# Side chain choices in a minibinder against a thioester dehydrase family protein

The binder covers a surface made mostly of loops, with a stretch of helix and an exposed strand, on a thioester dehydrase family protein from Gammaproteobacteria. Hydrophobic side chains lie there among charged residues and accessible backbone groups. All complexes described here are computer models, so every outcome is a prediction rather than a measurement.

Target sequence: MLPLPPVLERRLDGDALILTLDMVPELAHFQGHFPGNPILPGVAQLDWAARFGAAHFGLSLACKRLEGVKFQALVLPGQVLTLTLCYDAAKGRLHFHFASPRGVHSSGKLALAREAA

Starting minibinder, 92 residues: GFSEDPNGPITDDDVEALANVFFDTFEEEPIASFAAAGDEEGTERAIRKLFRRARPAARRLLRLQQRGELSLDALREAQDELLSPRALRSAR

Co-folded model of the target and the binder:
């Protein structure tokens, strides 16, 4: 089972990291959620945003607070998502935004601190 | 959505927003109907049963957040408890 989506493209737009992610059916988060009708759970979106954001911005994965989190459209196997990540260092907030040609799927903020040097 | 005041009251909207982390939508009804369309008898009823349990779990996690004790692991564990294939089979 695949724990992270394949990254098809990675680019920078100013301070933002932009990732193109392939929602392949083999992703672990599609298995059993739900039988016969796979849907990506919201916790997977939060987890992936945290992991990709922490790797790029040098953040701890200790997320103590969620802010402004919305889920607006289902994520299905075969879709290609754009994940946009920005880090607000003044507030210690990782901003995330998942979208596709179908529209916005989710967005929000994760309270993640910079990793100690 | 989630309140920005870390010391403010936990609202029903906050509970609903966090509960939807587990079901990938804002509302229980559409996701249960969509998931059940996968041809398994009792799946919609089971998902509604599990979704009703998500609100107390979400409230518990929001209390952890107020204390600075929330983690992504706690969210993942709550999801596994509520929505794993084993949990769904047991709810049927």
């Amino acid at each position: 089972m695949l724990p992270l989506p394949p990254v098809l493209e990675r680019r920078l737009d100013g301070d933002a990291l932009i990732l193109t992610l392939d929602m392949v059916p083999e992703l672990a988060h599609f298995q059993g959620h739900f039988p016969g009708n796979p849907i990506l759970p919201g916790v997977a979106q939060l987890d992936w945003a945290a992991r990709f954001g922490a790797a790029h911005f040098g953040l701890s994965l200790a997320c103590k607070r969620l802010e402004g989190v919305k889920f607006q459209a289902l994520v299905l196997p075969g879709q290609v998502l754009t994940l946009t990540l920005c880090y607000d260092a003044a507030k210690g907030r990782l901003h995330f935004h998942f979208a596709s040609p179908r529209g916005v799927h989710s967005s929000g903020k994760l309270a993640l601190a910079r990793e100690a040097a | 959505g989630f309140s920005e005041d870390p010391n403010g009251p936990i609202t029903d909207d906050d509970v609903e927003a966090l509960a939807n982390v587990f079901f990938d939508t804002f509302e229980e009804e559409p996701i249960a109907s969509f998931a059940a369309a996968g041809d398994e008898e009792g799946t919609e009823r089971a998902i509604r049963k599990l979704f009703r349990r998500a609100r107390p779990a979400a409230r518990r996690l929001l209390r952890l957040q107020q204390r600075g004790e929330l983690s992504l692991d706690a969210l993942r564990e709550a999801q596994d408890e509520l929505l794993s294939p084993r949990a769904l089979r047991s709810a049927r």

Each round makes one or more substitutions in the template, the best design so far, and is compared with it.

Round 1. Binder Glu4 to Leu replaces a loop residue that forms a salt bridge with target Lys109 and lies near the like charge of target Glu67. The variant ranks worse and is dropped. It has no reliable modeled placement, but leucine may simply suit these charged surroundings poorly.

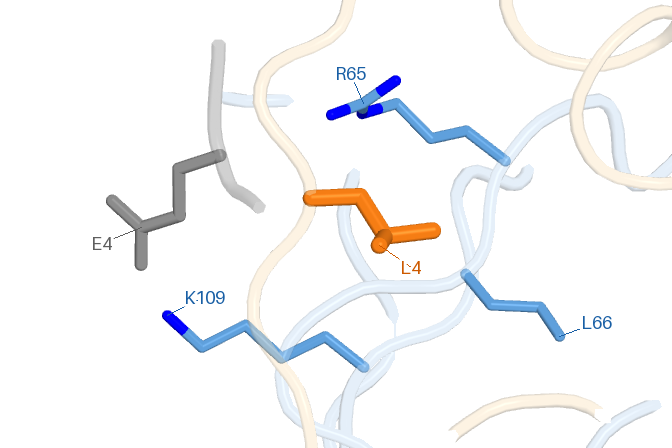
Glu4 to Leu, overlaid on the earlier pose, with the old side chain gray, the new one orange and target Arg65, Leu66 and Lys109 blue. Throughout, dashed lines are the polar contacts of just the one model drawn; the text follows the consensus of the predictions, so the two can differ.

Round 2. The binder takes Val21 to Asn, Asp24 to Thr and Phe34 to Arg. Val21, in helix 1, nestles against target Gly42, Val43, Leu46 and Phe71; loop residue Asp24 meets target Leu40, Pro41 and Gln45; Phe34, in helix 2, touches target Asn37 and Ile39. The combination is predicted to impair binding, so the template stays. No dependable pose emerges. Losing hydrophobic contact is a plausible cause, though the substitutions cannot be separated.

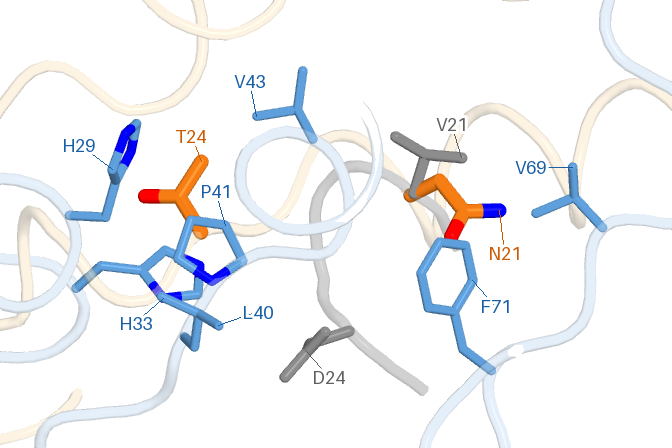
Asp24 to Thr and Val21 to Asn, overlaid on the earlier pose, near target Leu40, Pro41, Val43 and Phe71.

Round 3. Binder Asp5 to Val alters a loop residue that only grazes target Arg65. This design ranks worse and is set aside. Its placement is uncertain, and so faint an original contact does not explain the loss.

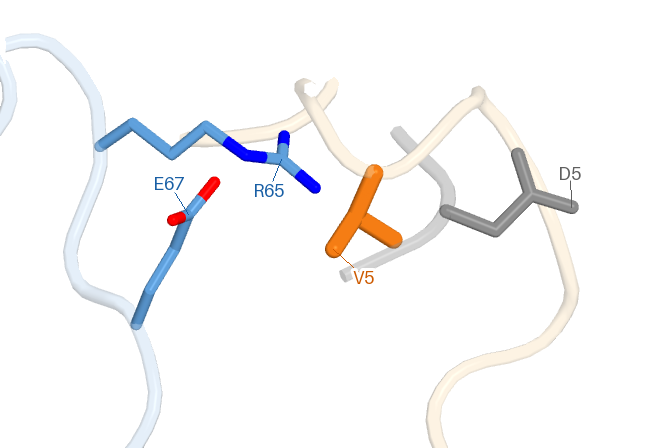
Asp5 to Val beside target Arg65 and Glu67.

Round 4. Three binder loop positions change: Phe2 to Leu, Asp24 to Gly and Gly42 to Phe. Phe2 lies against target Leu66, Glu67 and Val69; Asp24 touches target Leu40 and Pro41 and hydrogen bonds to Gln45; binder Gly42 has no steady partner. Together they are predicted to improve binding greatly, and the variant becomes the template. Leu2 still touches target Leu66 and Val69 and adds a backbone hydrogen bond with Gly68. Gly24 merely skims the surface, while Phe42 reaches target Phe34 and Pro35. New aromatic contact, backbone pairing or relieved crowding could each contribute.

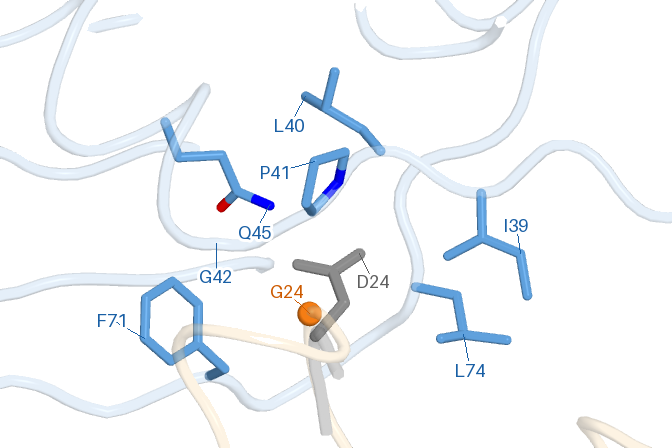
Asp24 to Gly near target Leu40, Pro41 and Gln45.

Round 5. Binder Glu29 to Leu changes a helix 2 residue with no lasting target contact. The ranking is about the same, and the template is kept. Leu29 brushes target Ile39 and Leu74, probably too lightly to matter, while contacts elsewhere are both gained and lost.

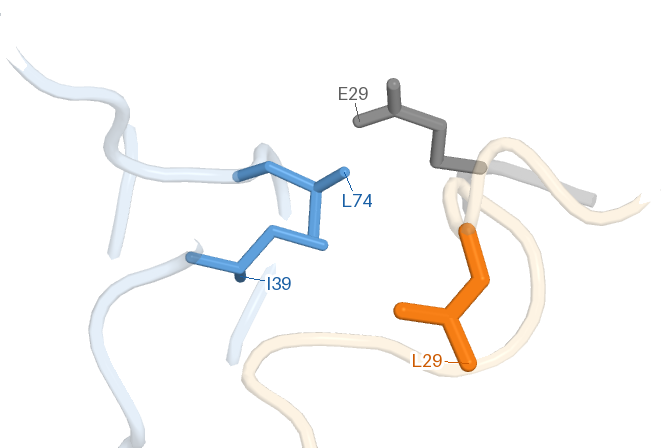
Glu29 to Leu near target Ile39 and Leu74, with the old binder overlaid on the new pose.

Round 6. Binder Leu2 to Tyr replaces the loop residue that touches target Leu66 and Val69 and pairs with the Gly68 backbone. Predicted binding hardly changes, so leucine stays. Tyr2 retains the side chain contacts, which may be enough, although the Gly68 bond and binder Glu4's salt bridge disappear.

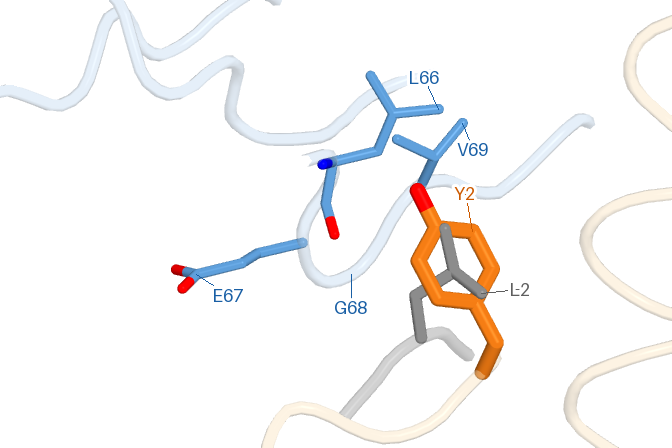
Leu2 to Tyr beside target Leu66, Gly68 and Val69.

Round 7. Binder Leu72 to Tyr, in helix 4, enlarges a side chain resting on target Cys63. It is predicted to destabilize the complex severely and is discarded. With no trustworthy pose, the cause is uncertain, but the rigid ring may not fit where leucine does.

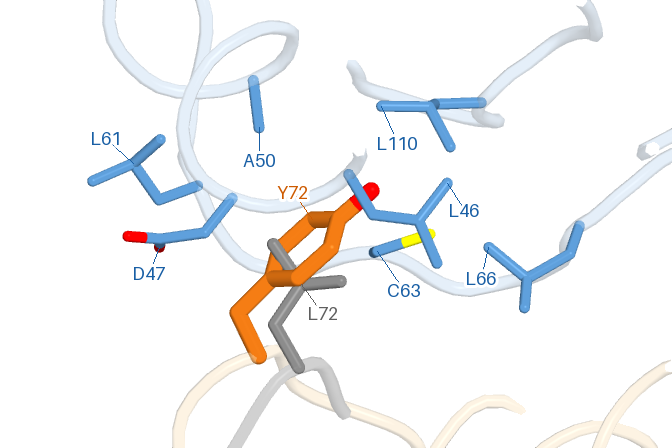
Leu72 to Tyr among target Leu46, Ala50, Cys63 and Leu66.

Round 8. Binder Gln65 to Tyr changes a helix 3 residue that lies along target Arg65 and hydrogen bonds to the backbone of target Leu66. The variant ranks far worse, leaving the template in place. It cannot be positioned reliably; perhaps a bulky ring cannot follow the path of a slender, flexible chain.

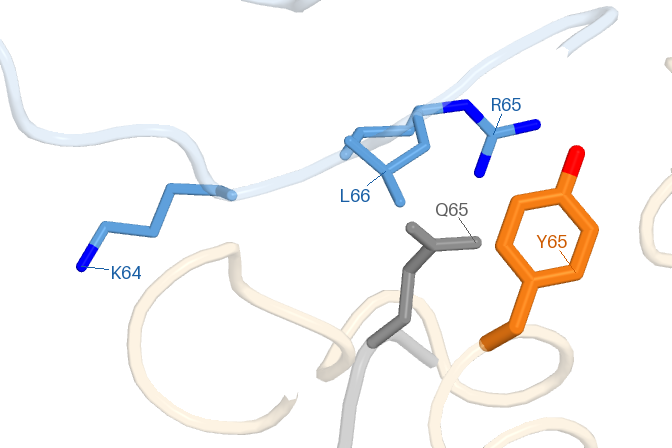
Gln65 to Tyr beside target Lys64, Arg65 and Leu66.

Round 9. Binder Glu28 to Lys reverses a charge in helix 2 that has no steady target partner. The design ranks about level and is not adopted. Lys28 now touches target Gln72, apparently a peripheral contact worth little.

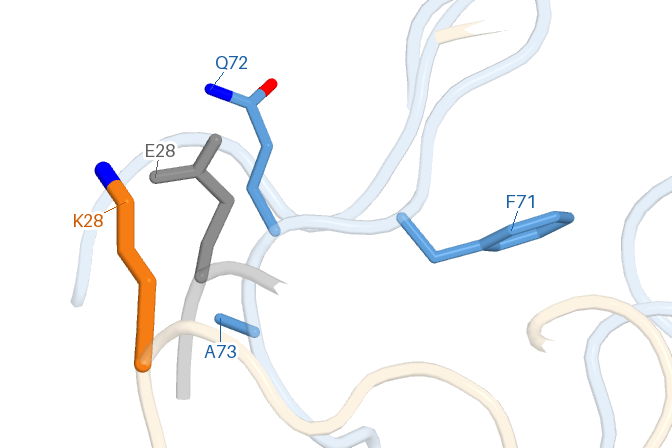
Glu28 to Lys near target Phe71, Gln72 and Ala73.

Round 10. The binder receives Asp5 to Glu, Val21 to Asn and Phe42 to Leu. Asp5 grazes target Arg65, and Phe42 covers target Phe34 and Pro35. Val21 touches target Val43, Leu46 and Phe71 and makes backbone hydrogen bonds with target Gly42 and Val43. The set is predicted to impair binding sharply and is rejected. Glu5 finds no steady partner, Leu42 keeps only target Pro35, and Asn21 shifts to bond with the backbone of target Phe71 and Gln72. A polar residue leaving a hydrophobic seat could explain the loss, as could the missing ring.

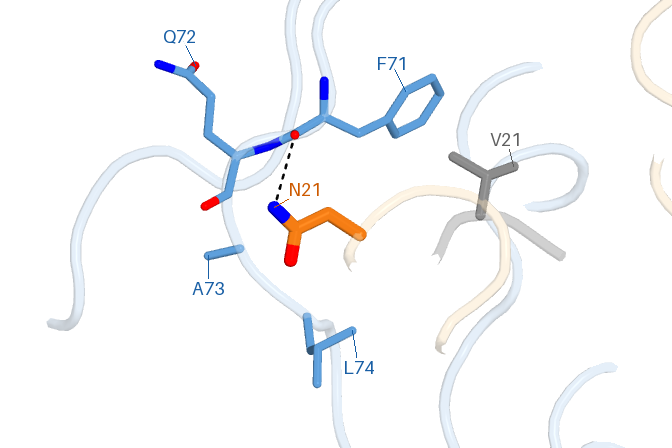
Val21 to Asn near target Phe71, Gln72 and Ala73, with the old binder overlaid on the new pose.

Round 11. Binder Val21 to Met, Gly24 to Ala and Gln65 to Met come together. Val21 pairs with the backbone of target Gly42 and Val43, Gly24 skims the area around target Pro41, and Gln65 bonds to target Leu66. The result ranks far worse, and none is kept. Met21 loses the backbone bond to target Val43, Ala24 presses on target Pro41, and Met65 retains only target Arg65. Extra bulk at binder positions 21 and 24 may hinder close approach.

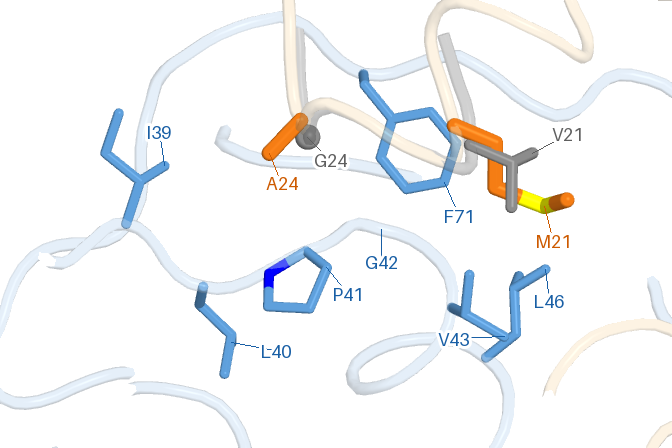
Val21 to Met and Gly24 to Ala near target Pro41, Gly42, Val43 and Phe71.

Round 12. The binder substitutions are Val21 to Phe, Phe34 to Ala and Arg76 to Phe. Val21 sits against target Val43, Leu46 and Phe71, binder Phe34 touches target Ile39, and Arg76, in helix 4, forms a salt bridge with target Asp47. They are predicted to destabilize the complex greatly, so the template stands. Phe21 reaches target Leu66 and Val69 but loses the Val43 backbone bond. Ala34 only brushes target Asn37, and Phe76 trades the salt bridge for contact with target His29, Val43 and Asp47. An oversized residue 21 is one possible cause among several.

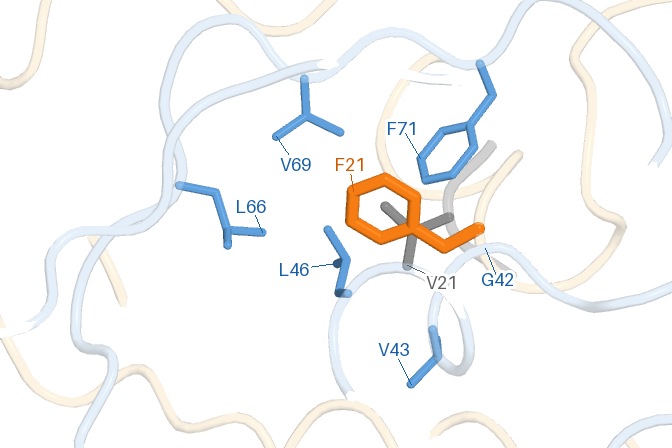
Val21 to Phe among target Gly42, Val43, Leu46, Val69 and Phe71.

Round 13. Binder Leu83 to Phe changes a helix 4 residue that touches target His33. The substitution is predicted to stabilize the complex and enters the template. Phe83 contacts both His33 and Phe34 of the target, while binder Phe22 gains target Val43 and binder Leu88 gains target Pro35. The broader ring probably covers this aromatic loop more fully.

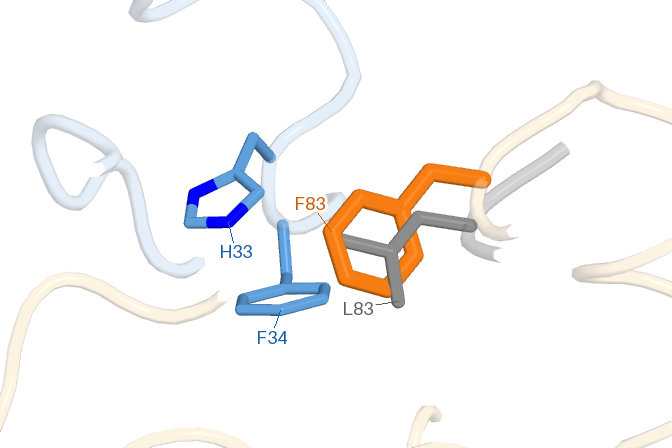
Leu83 to Phe beside target His33 and Phe34.

Round 14. Binder Phe34 to Tyr adds a hydroxyl to the helix 2 ring lying on target Ile39. Predicted binding is essentially unchanged, and phenylalanine remains. Tyr34 only grazes target Asn37, suggesting that the Ile39 contact is dispensable.

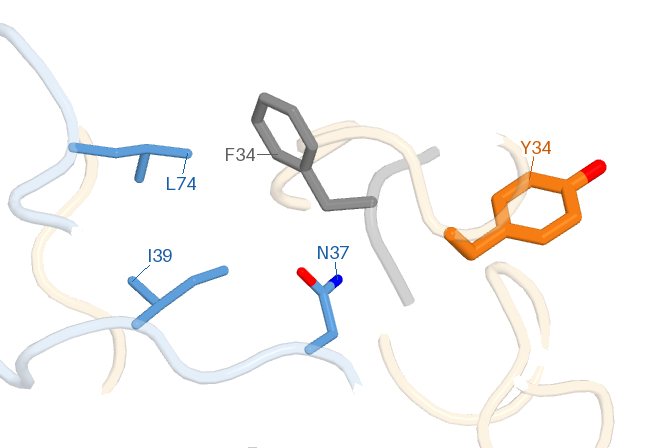
Binder Phe34 to Tyr near target Asn37, Ile39 and Leu74.

Round 15. Binder Gln65 to Met, now alone, replaces the residue that lies along target Arg65 and bonds to the Leu66 backbone. It ranks about the same, so glutamine stays. Met65 touches both residues without the hydrogen bond. Shape therefore seems more important than that bond, and the loss in round 11 more likely arises at binder position 21 or 24.

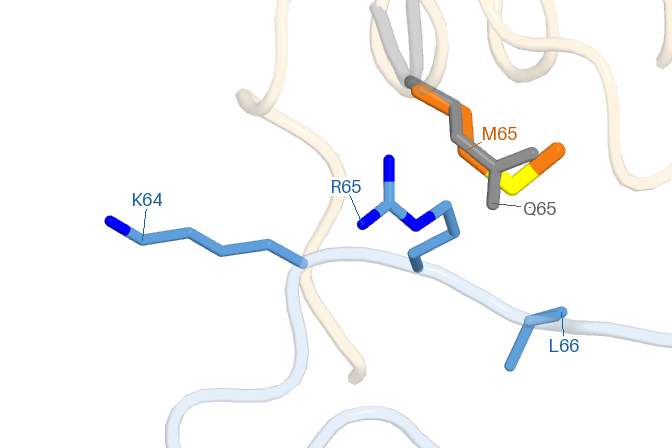
Gln65 to Met beside target Lys64, Arg65 and Leu66.

Round 16. Binder Pro30 to Leu alters a helix 2 residue without steady target contact. The variant ranks far better and becomes the template. Leu30 settles against target Phe34, and binder Glu29 now touches target Ala73 and Leu74, bonding to the latter's backbone. A few contacts go, including binder Phe26's backbone bond with target Phe71. Leucine probably buries more of the target's ring, and removing proline may let the helix adjust.

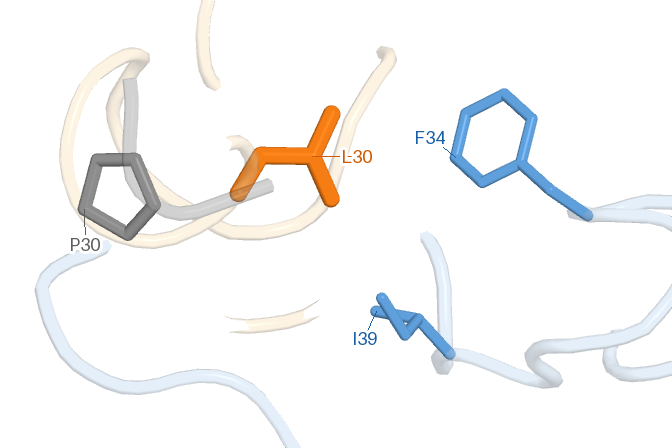
Pro30 to Leu near target Phe34 and Ile39.

The round 16 design is the best overall and ranks far better than the start, with a confidently modeled interface. It carries Phe2 to Leu, Asp24 to Gly, Pro30 to Leu, Gly42 to Phe and Leu83 to Phe.

Final sequence: GLSEDPNGPITDDDVEALANVFFGTFEEELIASFAAAGDEEFTERAIRKLFRRARPAARRLLRLQQRGELSLDALREAQDELFSPRALRSAR

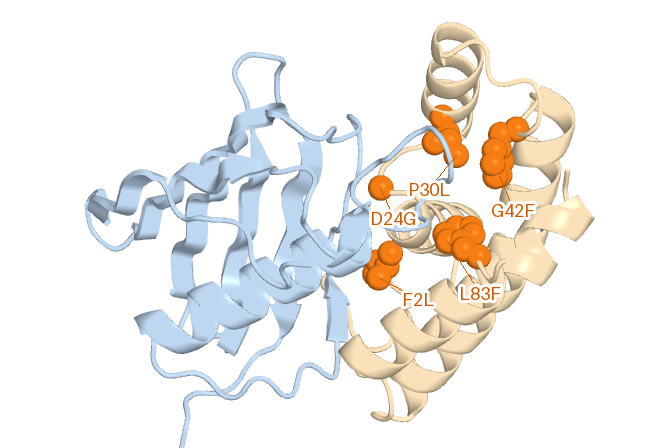
The whole final complex, with the target pale blue, the binder pale orange and side chains that differ from the start as orange spheres.

The predictions favor generous hydrophobic cover of the target's His33, Phe34 and Pro35 loop. Binder Leu30 and Phe83 have the clearest support, joined there by Phe23, Phe42 and Leu88. Around target Pro41 to Val43, they appear to favor a compact hydrophobic residue at binder position 21 and a very small one at 24, though that evidence comes only from combined substitutions. Along the target strand, the binder fares well with leucine or tyrosine at 2, acidic residues at 4 and 5, flexible glutamine or methionine at 65 and leucine at 72.

The models argue against tyrosine at binder positions 65 and 72, hydrophobic replacements at 4 and 5 and, less certainly, polar or larger residues at 21. Small added contacts at the rim bring no predicted gain on their own.